Substitutions in a nanobody against a LuxR-type helix-turn-helix protein

A binder at this site has to cover nonpolar side chains on a largely helical surface while also accommodating the charged groups, hydroxyls and exposed loop backbone around them. The target is an HTH luxR-type domain-containing protein from Actinomycetes, possibly a single domain of it, and the binder is a nanobody. Every structure and effect described here is predicted, and none is measured.

Target sequence: MDLVSDGLINDRDRWLIVMLARGYTTTKIAREMHLSRYTVAERISKLLVQFACSNRSQLVAYFYAHRLLHVGIWPPSVSDALG

Starting nanobody: EVQLVESGGGLVQPGRSLTLSCAASGFTSGVEVDGWYRQAPGKQRELVAAIFREQTFYIDSVRGRFTISRDNAKNSIYLQMNSLRPEDTALYYCARADTDVETDTPKLYWGQGTQVTVSS

Here is the predicted structure of the unmutated complex.
């Protein structure tokens, strides 16, 4: 499944993945997005299921492998799809 | 000791129906999203259907034929498969994503799979 070509990832999901890659806790992500911790947990769980990723580390790795995060850029940032 | 145990697979003729069941146990707390996946020989595992609360998702090839549901009292997830086709032949996996907000630990748990074979 190509995330960008299918339009399955919106800007909020991309920002969530960036914050996960930056090491933010669910609490910090919730504060940054003005959401409850439970809403953030819901979104993370949906992403795990959608992309068949077993954990946070695999989800971040998946996004790097598919160039949804900029390779070689620190701190982690979203890609322009083709990078 | 988290467990997901699938059942209900088998050999059926095209056009027939099967219900897959997945019993979940050992989950303590969190935000749970459930899915059914399938893997045909030589192919990658693909999400077939997912459920979270009232929201469901289906891939196009099964929409209208398959129905995912969840019984929270029994902690069970079901996949009703109608109008089965030979192309539905695969090993079917139940999975649950659970993100514990207190420990900040997101994880996807897998069952061992149940075989569905649709053949004349």
């Amino acid at each position: 499944m190509d995330l960008v070509s299918d339009g399955l990832i919106n800007d909020r999901d991309r920002w969530l993945i960036v914050m996960l890659a930056r090491g933010y806790t669910t609490t910090k992500i919730a504060r940054e997005m003005h959401l409850s911790r439970y809403t953030v947990a819901e979104r993370i769980s949906k992403l795990l299921v959608q992309f068949a990723c077993s954990n946070r580390s695999q989800l971040v790795a998946y996004f790097y492998a598919h160039r949804l995060l900029h390779v070689g850029i620190w701190p982690p940032s979203v890609s322009d799809a083709l990078g | 000791e988290v467990q997901l145990v699938e059942s209900g697979g088998g050999l059926v003729q095209p056009g027939r129906s099967l219900t897959l069941s997945c019993a979940a146990s050992g989950f303590t707390s969190g935000v749970e999203v459930d899915g059914w996946y399938r893997q045909a020989p030589g192919k990658q595992r693909e999400l077939v259907a997912a459920i979270f609360r009232e929201q469901t998702f289906y891939i196009d090839s099964v929409r209208g034929r398959f129905t995912i549901s969840r019984d929270n009292a029994k902690n069970s997830i079901y996949l009703q498969m109608n109008s089965l086709r030979p192309e539905d032949t695969a090993l079917y996996y139940c999975a649950r994503a659970d993100t514990d907000v207190e420990t900040d630990t997101p994880k996807l748990y897998w069952g061992q799979g149940t075989q569905v074979t649709v053949s004349s």

Residues are numbered sequentially along each chain, without an antibody numbering scheme. Each variant is made from the best design so far and compared with it, and its substitutions carry forward only where stated.

1. Leucine 108 to valine changes a CDR3 residue that lies against target Leu48, Ala52, Cys53 and Ser54 and shares a backbone hydrogen bond with Ser54. The result is a large predicted loss. No reliable bound arrangement emerges, so there are no new contacts to inspect. Valine is shorter and branches next to the backbone, so it may fail to reach the surface that leucine covers.

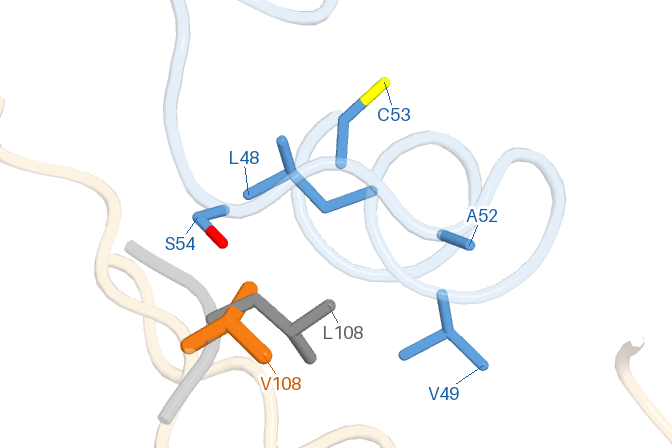
Leucine 108 to valine, with the old side chain in gray, the new one in orange, and target Leu48, Val49, Ala52, Cys53 and Ser54 in blue. Only one of the repeated predictions is pictured each time, with dashes for its possible hydrogen bonds; only those that persist from model to model count as bonds in the text.

2. Leucine 108 to phenylalanine puts an aromatic ring at the same position, where the target's helix runs into a loop. Predicted affinity decreases. The ring touches target Leu48, Val49 and Ser54, and binder Thr99 gains contact with target Ile44, but the packing on target Ala52 and Cys53 and the backbone hydrogen bond are gone. The extra bulk probably keeps this part of CDR3 from settling against the loop.

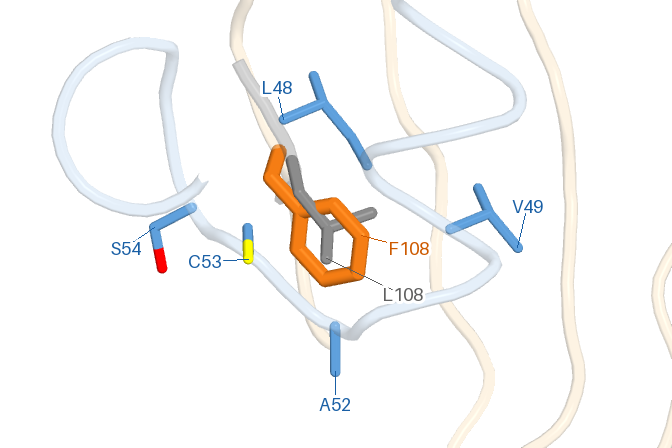
Leucine 108 to phenylalanine, beside target Leu48, Val49 and Ala52 through Ser54.

3. Alanine 50 to tryptophan and phenylalanine 57 to tyrosine come together in CDR2. The alanine only grazes target Val49, and the phenylalanine has no consistent partner. The pair is favored by the calculation, and both substitutions carry forward. Trp50 covers target Val49 and hydrogen bonds to Gln50, while Tyr57 meets target Leu8. Binder Leu47 and Leu108 also pick up target Gln50 and Val49, respectively. An indole offers a broad nonpolar face and an NH donor, which plausibly suits a valine next to a glutamine, but neither substitution can be credited alone.

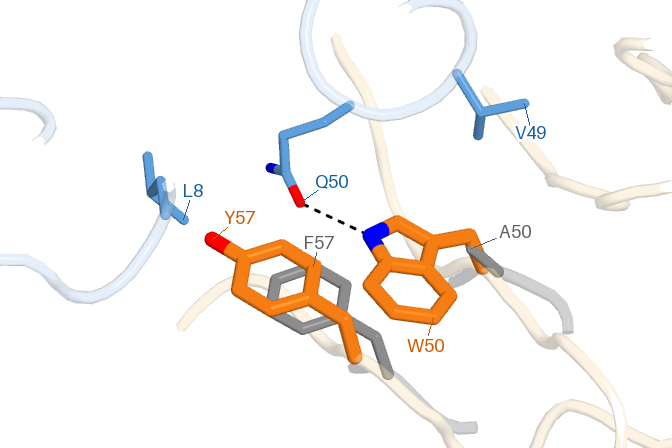
Alanine 50 to tryptophan and phenylalanine 57 to tyrosine, with target Leu8, Val49 and Gln50.

4. Phenylalanine 52 to lysine replaces a CDR2 ring that rests on target Glu42 and Lys46. Predicted affinity is essentially unchanged, and Phe52 stays. The lysine touches only Glu42. Binder Gln55 loses its hydrogen bond to target Lys46, while binder Glu102 gains a salt bridge to target Arg37, so the changes may offset one another.

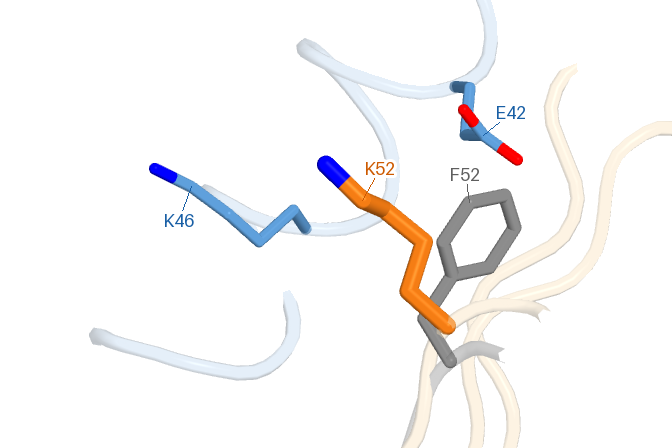
Phenylalanine 52 to lysine, next to target Glu42 and Lys46.

5. Alanine 97 to histidine enlarges a CDR3 residue whose methyl group sits against target Ser45 and Leu48. This is predicted to destabilize the complex severely, and the nanobody can no longer be placed with confidence. The likely explanation is that an imidazole ring needs more room than the target helix leaves here.

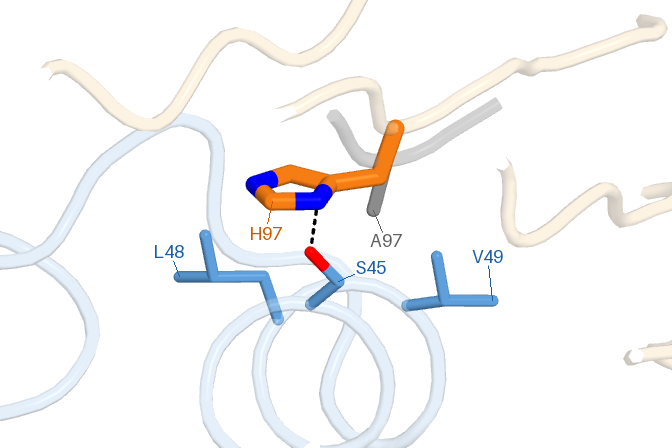
Alanine 97 to histidine, with target Ser45, Leu48 and Val49.

6. Tyrosine 57 to phenylalanine in CDR2 is paired with valine 101 to isoleucine in CDR3. The tyrosine touches target Leu8, and the valine lies on target Arg37 and Tyr38. The calculation shows no clear preference, so neither is kept. Phe57 contacts target Leu8 and Gln50, and Ile101 adds target Ala41 to the valine's partners. Unless the two effects cancel, the hydroxyl at 57 and the extra carbon at 101 both matter little.

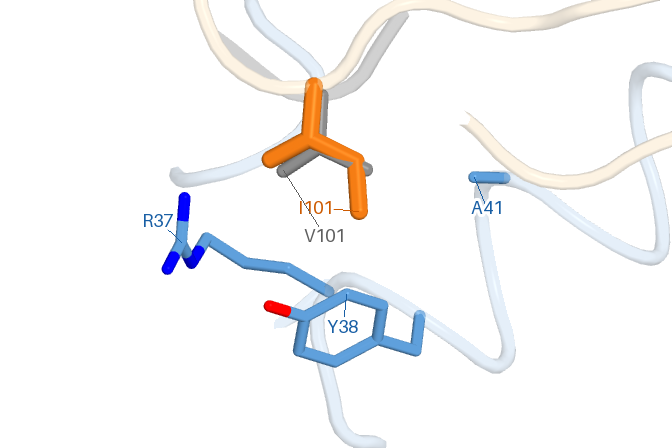
Valine 101 to isoleucine, beside target Arg37, Tyr38 and Ala41.

7. Aspartate 34 to phenylalanine accompanies alanine 97 to leucine. The aspartate, in CDR1, makes no lasting contact with the target, whereas the alanine touches target Ser45 and Leu48. Predicted affinity decreases sharply, with no dependable model of the complex. Crowding at 97 would agree with the histidine variant, although the new ring at 34 could also contribute.

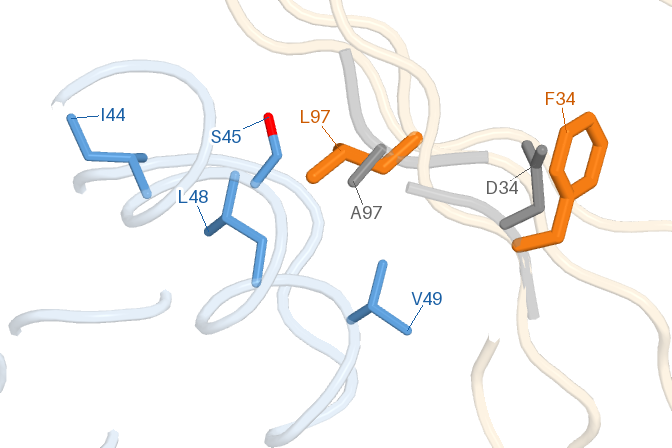
Alanine 97 to leucine and aspartate 34 to phenylalanine, with target Ile44, Ser45, Leu48 and Val49.

8. Leucine 108 to glutamate introduces a charge where the leucine now contacts target Val49, Ala52, Cys53 and Ser54, with its backbone bonded to Ser54. The variant is strongly disfavored by the calculation, and its binding geometry is left uncertain. A carboxylate would presumably have to shed water against this mostly nonpolar patch and get little in return.

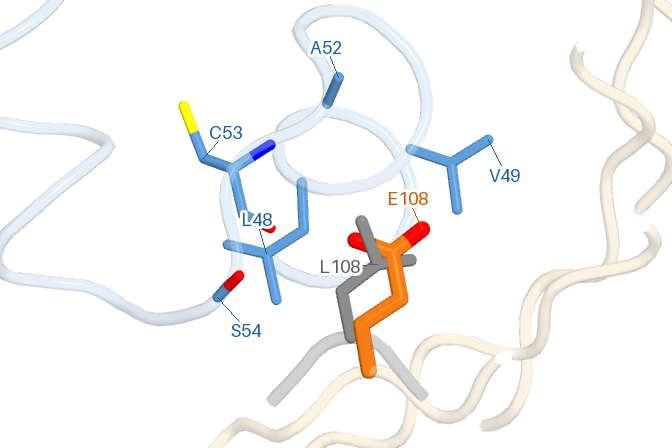
Leucine 108 to glutamate, shown with target Leu48, Val49 and Ala52 through Ser54.

9. Leucine 108 to asparagine offers the same target patch a neutral, polar side chain of roughly similar shape. It is expected to reduce affinity greatly. Asn108 keeps the backbone hydrogen bond to target Ser54, adds a bond to the backbone of Cys53, and touches Leu48 and Ser54, but it no longer packs against Val49, Ala52 or Cys53. The added hydrogen bond apparently cannot replace leucine's nonpolar fit.

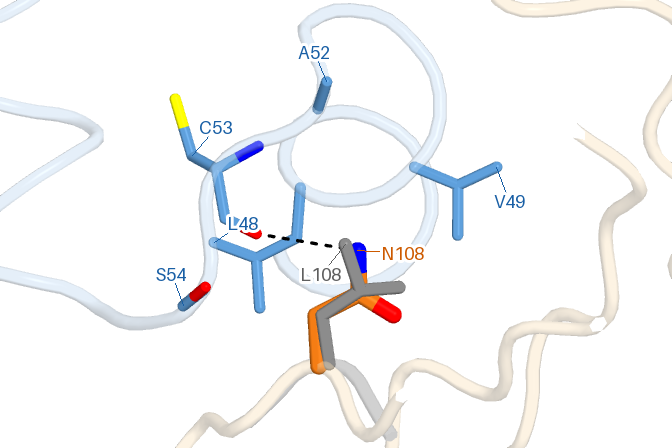
Leucine 108 to asparagine, alongside target Leu48, Val49, Ala52, Cys53 and Ser54.

10. Alanine 97 to asparagine places an amide where the methyl group meets target Ser45 and Leu48. A large predicted loss follows. Asn97 retains both contacts and hydrogen bonds to Ser45, but binder Thr99 loses its backbone hydrogen bond to that serine, and binder Asp104 loses contact with target Thr25. The larger side chain seems to displace the rest of CDR3, consistent with tight space at 97.

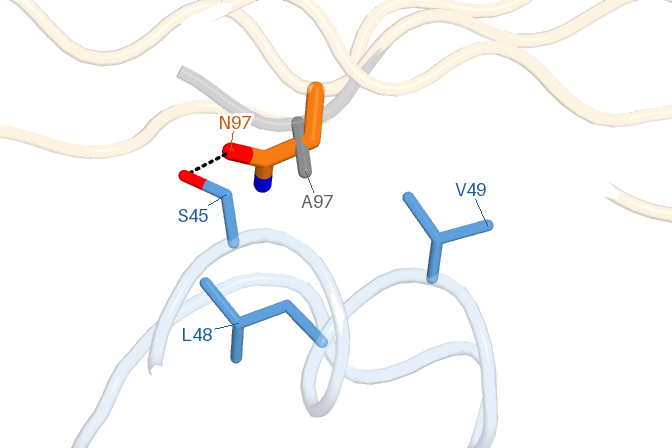
Alanine 97 to asparagine, near target Ser45, Leu48 and Val49.

11. Phenylalanine 52 to histidine exchanges the ring on target Glu42 and Lys46 for a smaller, polar one. The predicted effect is neutral, so phenylalanine remains. His52 keeps both contacts and hydrogen bonds to Glu42, while binder Leu108 loses contact with target Val49. Taken with the lysine variant, this suggests that the position tolerates varied chemistry, perhaps because its partners are flexible, charged side chains.

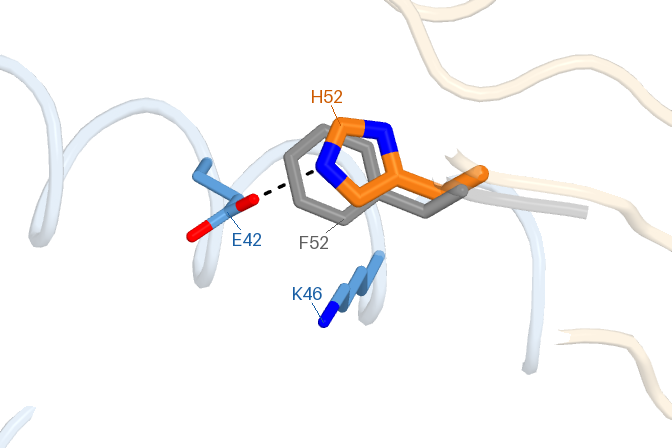
Phenylalanine 52 to histidine, with target Glu42 and Lys46.

12. Glycine 35 to isoleucine adds a branched side chain at a CDR1 position that only brushes target Val49. The calculation strongly disfavors it and finds no convincing way to seat the nanobody. Sparse contact need not mean spare room: isoleucine may collide with the target or disturb the nanobody's own packing.

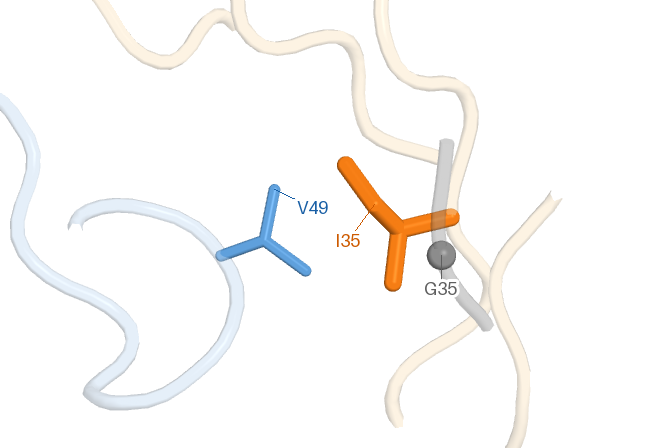
Glycine 35 to isoleucine, next to target Val49.

13. Aspartate 98 to isoleucine removes a charge from a CDR3 position in marginal contact with target Ser45. Predicted affinity increases, and Ile98 joins the best design so far. It has no more contact with the target than the aspartate does. Elsewhere, binder Thr99 reaches target Ile44, binder Glu102 forms a salt bridge with target Arg37, and binder Leu108 loses target Val49. The residue's own contacts do not explain the gain, which may come indirectly from the shape of CDR3.

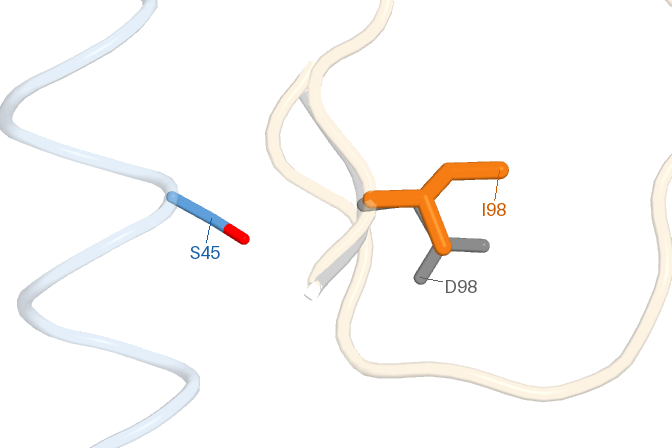
Aspartate 98 to isoleucine, beside target Ser45.

14. Valine 31 to leucine lengthens a CDR1 residue that at this stage touches target Tyr38, Ala41 and Glu42 and hydrogen bonds through its backbone to Ser45. Predicted affinity stays about level, and Val31 is retained. Leu31 keeps only the Tyr38 contact, while binder Thr99 gains a hydrogen bond to the backbone of target Ala41. That bond may compensate, though the contacts do not fully explain why so little changes.

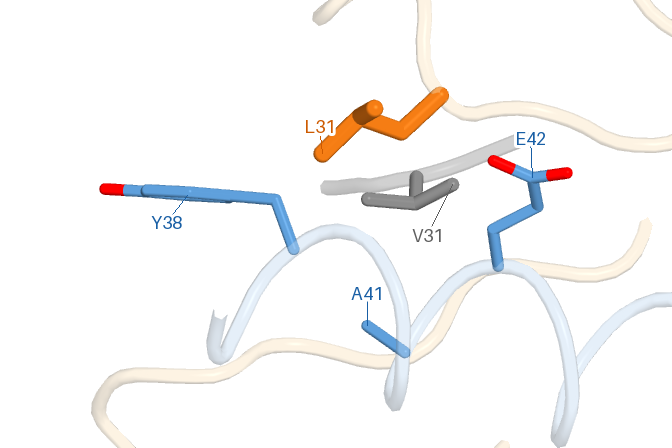
Valine 31 to leucine, with target Tyr38, Ala41 and Glu42.

15. Tryptophan 50 to threonine in CDR2 is combined with threonine 99 to methionine in CDR3. The tryptophan lies on target Lys46 and Val49 and bonds to Gln50. The threonine touches target Ala41 and Ile44 and bonds to Ser45 through both backbone and side chain. Together the substitutions are predicted to destabilize the complex greatly. Thr50 keeps only target Val49, and Met99 touches target Thr26 and Ala41 with no bonds to Ser45. Binder Leu47 and Tyr57 lose their target contacts too. The loss could stem from the thinner packing around CDR2, the missing hydrogen bonds, or both.

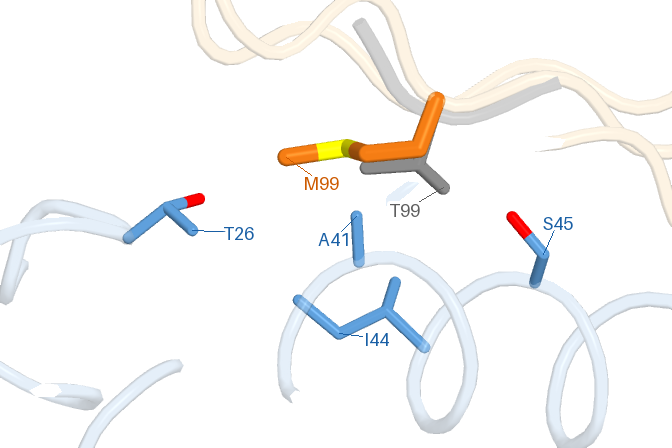
Threonine 99 to methionine, among target Thr26, Ala41, Ile44 and Ser45.

16. Proline 106 to serine replaces a CDR3 ring that rests against target Ile44 and Arg56. The substitution is expected to enhance affinity and is kept. Ser106 gives up Ile44 but stays against Arg56 and now hydrogen bonds to it. A small polar residue probably suits the arginine's guanidinium group, and freeing the backbone from proline may also help the loop settle.

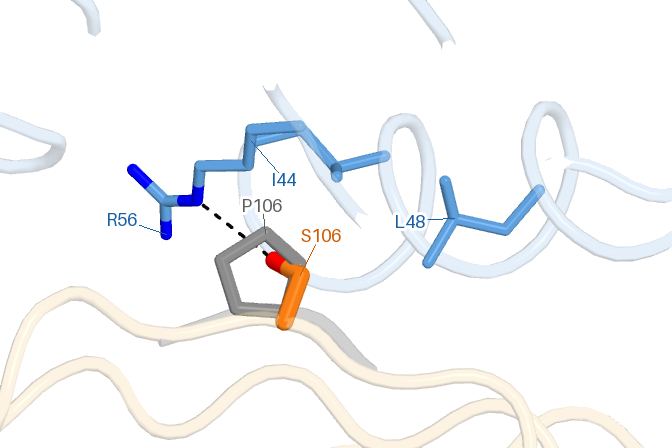
Proline 106 to serine, with target Ile44, Leu48 and Arg56.

The best design overall is variant 16, which combines alanine 50 to tryptophan, phenylalanine 57 to tyrosine, aspartate 98 to isoleucine and proline 106 to serine. It shows a large predicted gain over the starting nanobody, and its interface is modelled with confidence.

Final nanobody: EVQLVESGGGLVQPGRSLTLSCAASGFTSGVEVDGWYRQAPGKQRELVAWIFREQTYYIDSVRGRFTISRDNAKNSIYLQMNSLRPEDTALYYCARAITDVETDTSKLYWGQGTQVTVSS

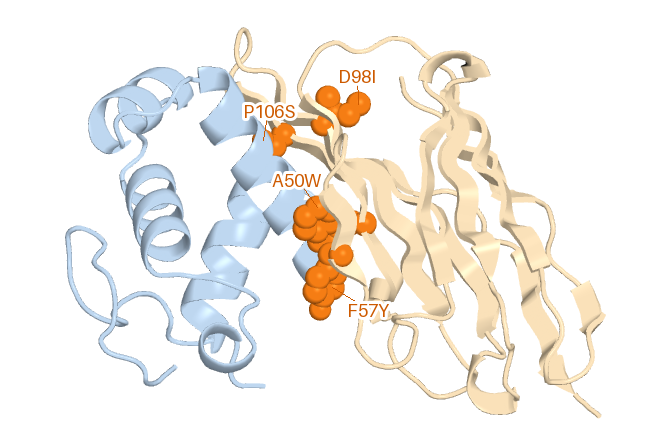
The whole final complex, with the target in pale blue, the binder in pale orange and the side chains that differ from the start as orange spheres.

Against this target, the predictions favor a closely fitted nonpolar center with polar contacts around it. Binder Val33, Tyr37, Ala97, Leu108 and Trp110 cover the target stretch from Ser45 to Ser54, although only 97 and 108 among them are varied here. Position 97 is best kept as small as alanine, and nearby 35 prefers glycine to isoleucine. At 108, leucine is favored over shorter, aromatic, polar and charged replacements alike.

Around that center, the calculation favors binder Trp50 together with an aromatic residue at 57, facing target Val49, Gln50 and Leu8. In CDR3 it prefers isoleucine to aspartate at 98, and a serine at 106 that can hydrogen bond to target Arg56. The favored design also pairs binder Thr99 with target Ser45, and the acidic binder residues Glu102 and Asp104 with target Arg37 and Arg56, though their separate contributions are untested. Binder positions 31, 52 and 101 appear tolerant of the substitutions tried. The predictions argue against adding bulk at 35 or 97, giving up Trp50 and Thr99 together, and trading a snug nonpolar fit at the center for an extra hydrogen bond.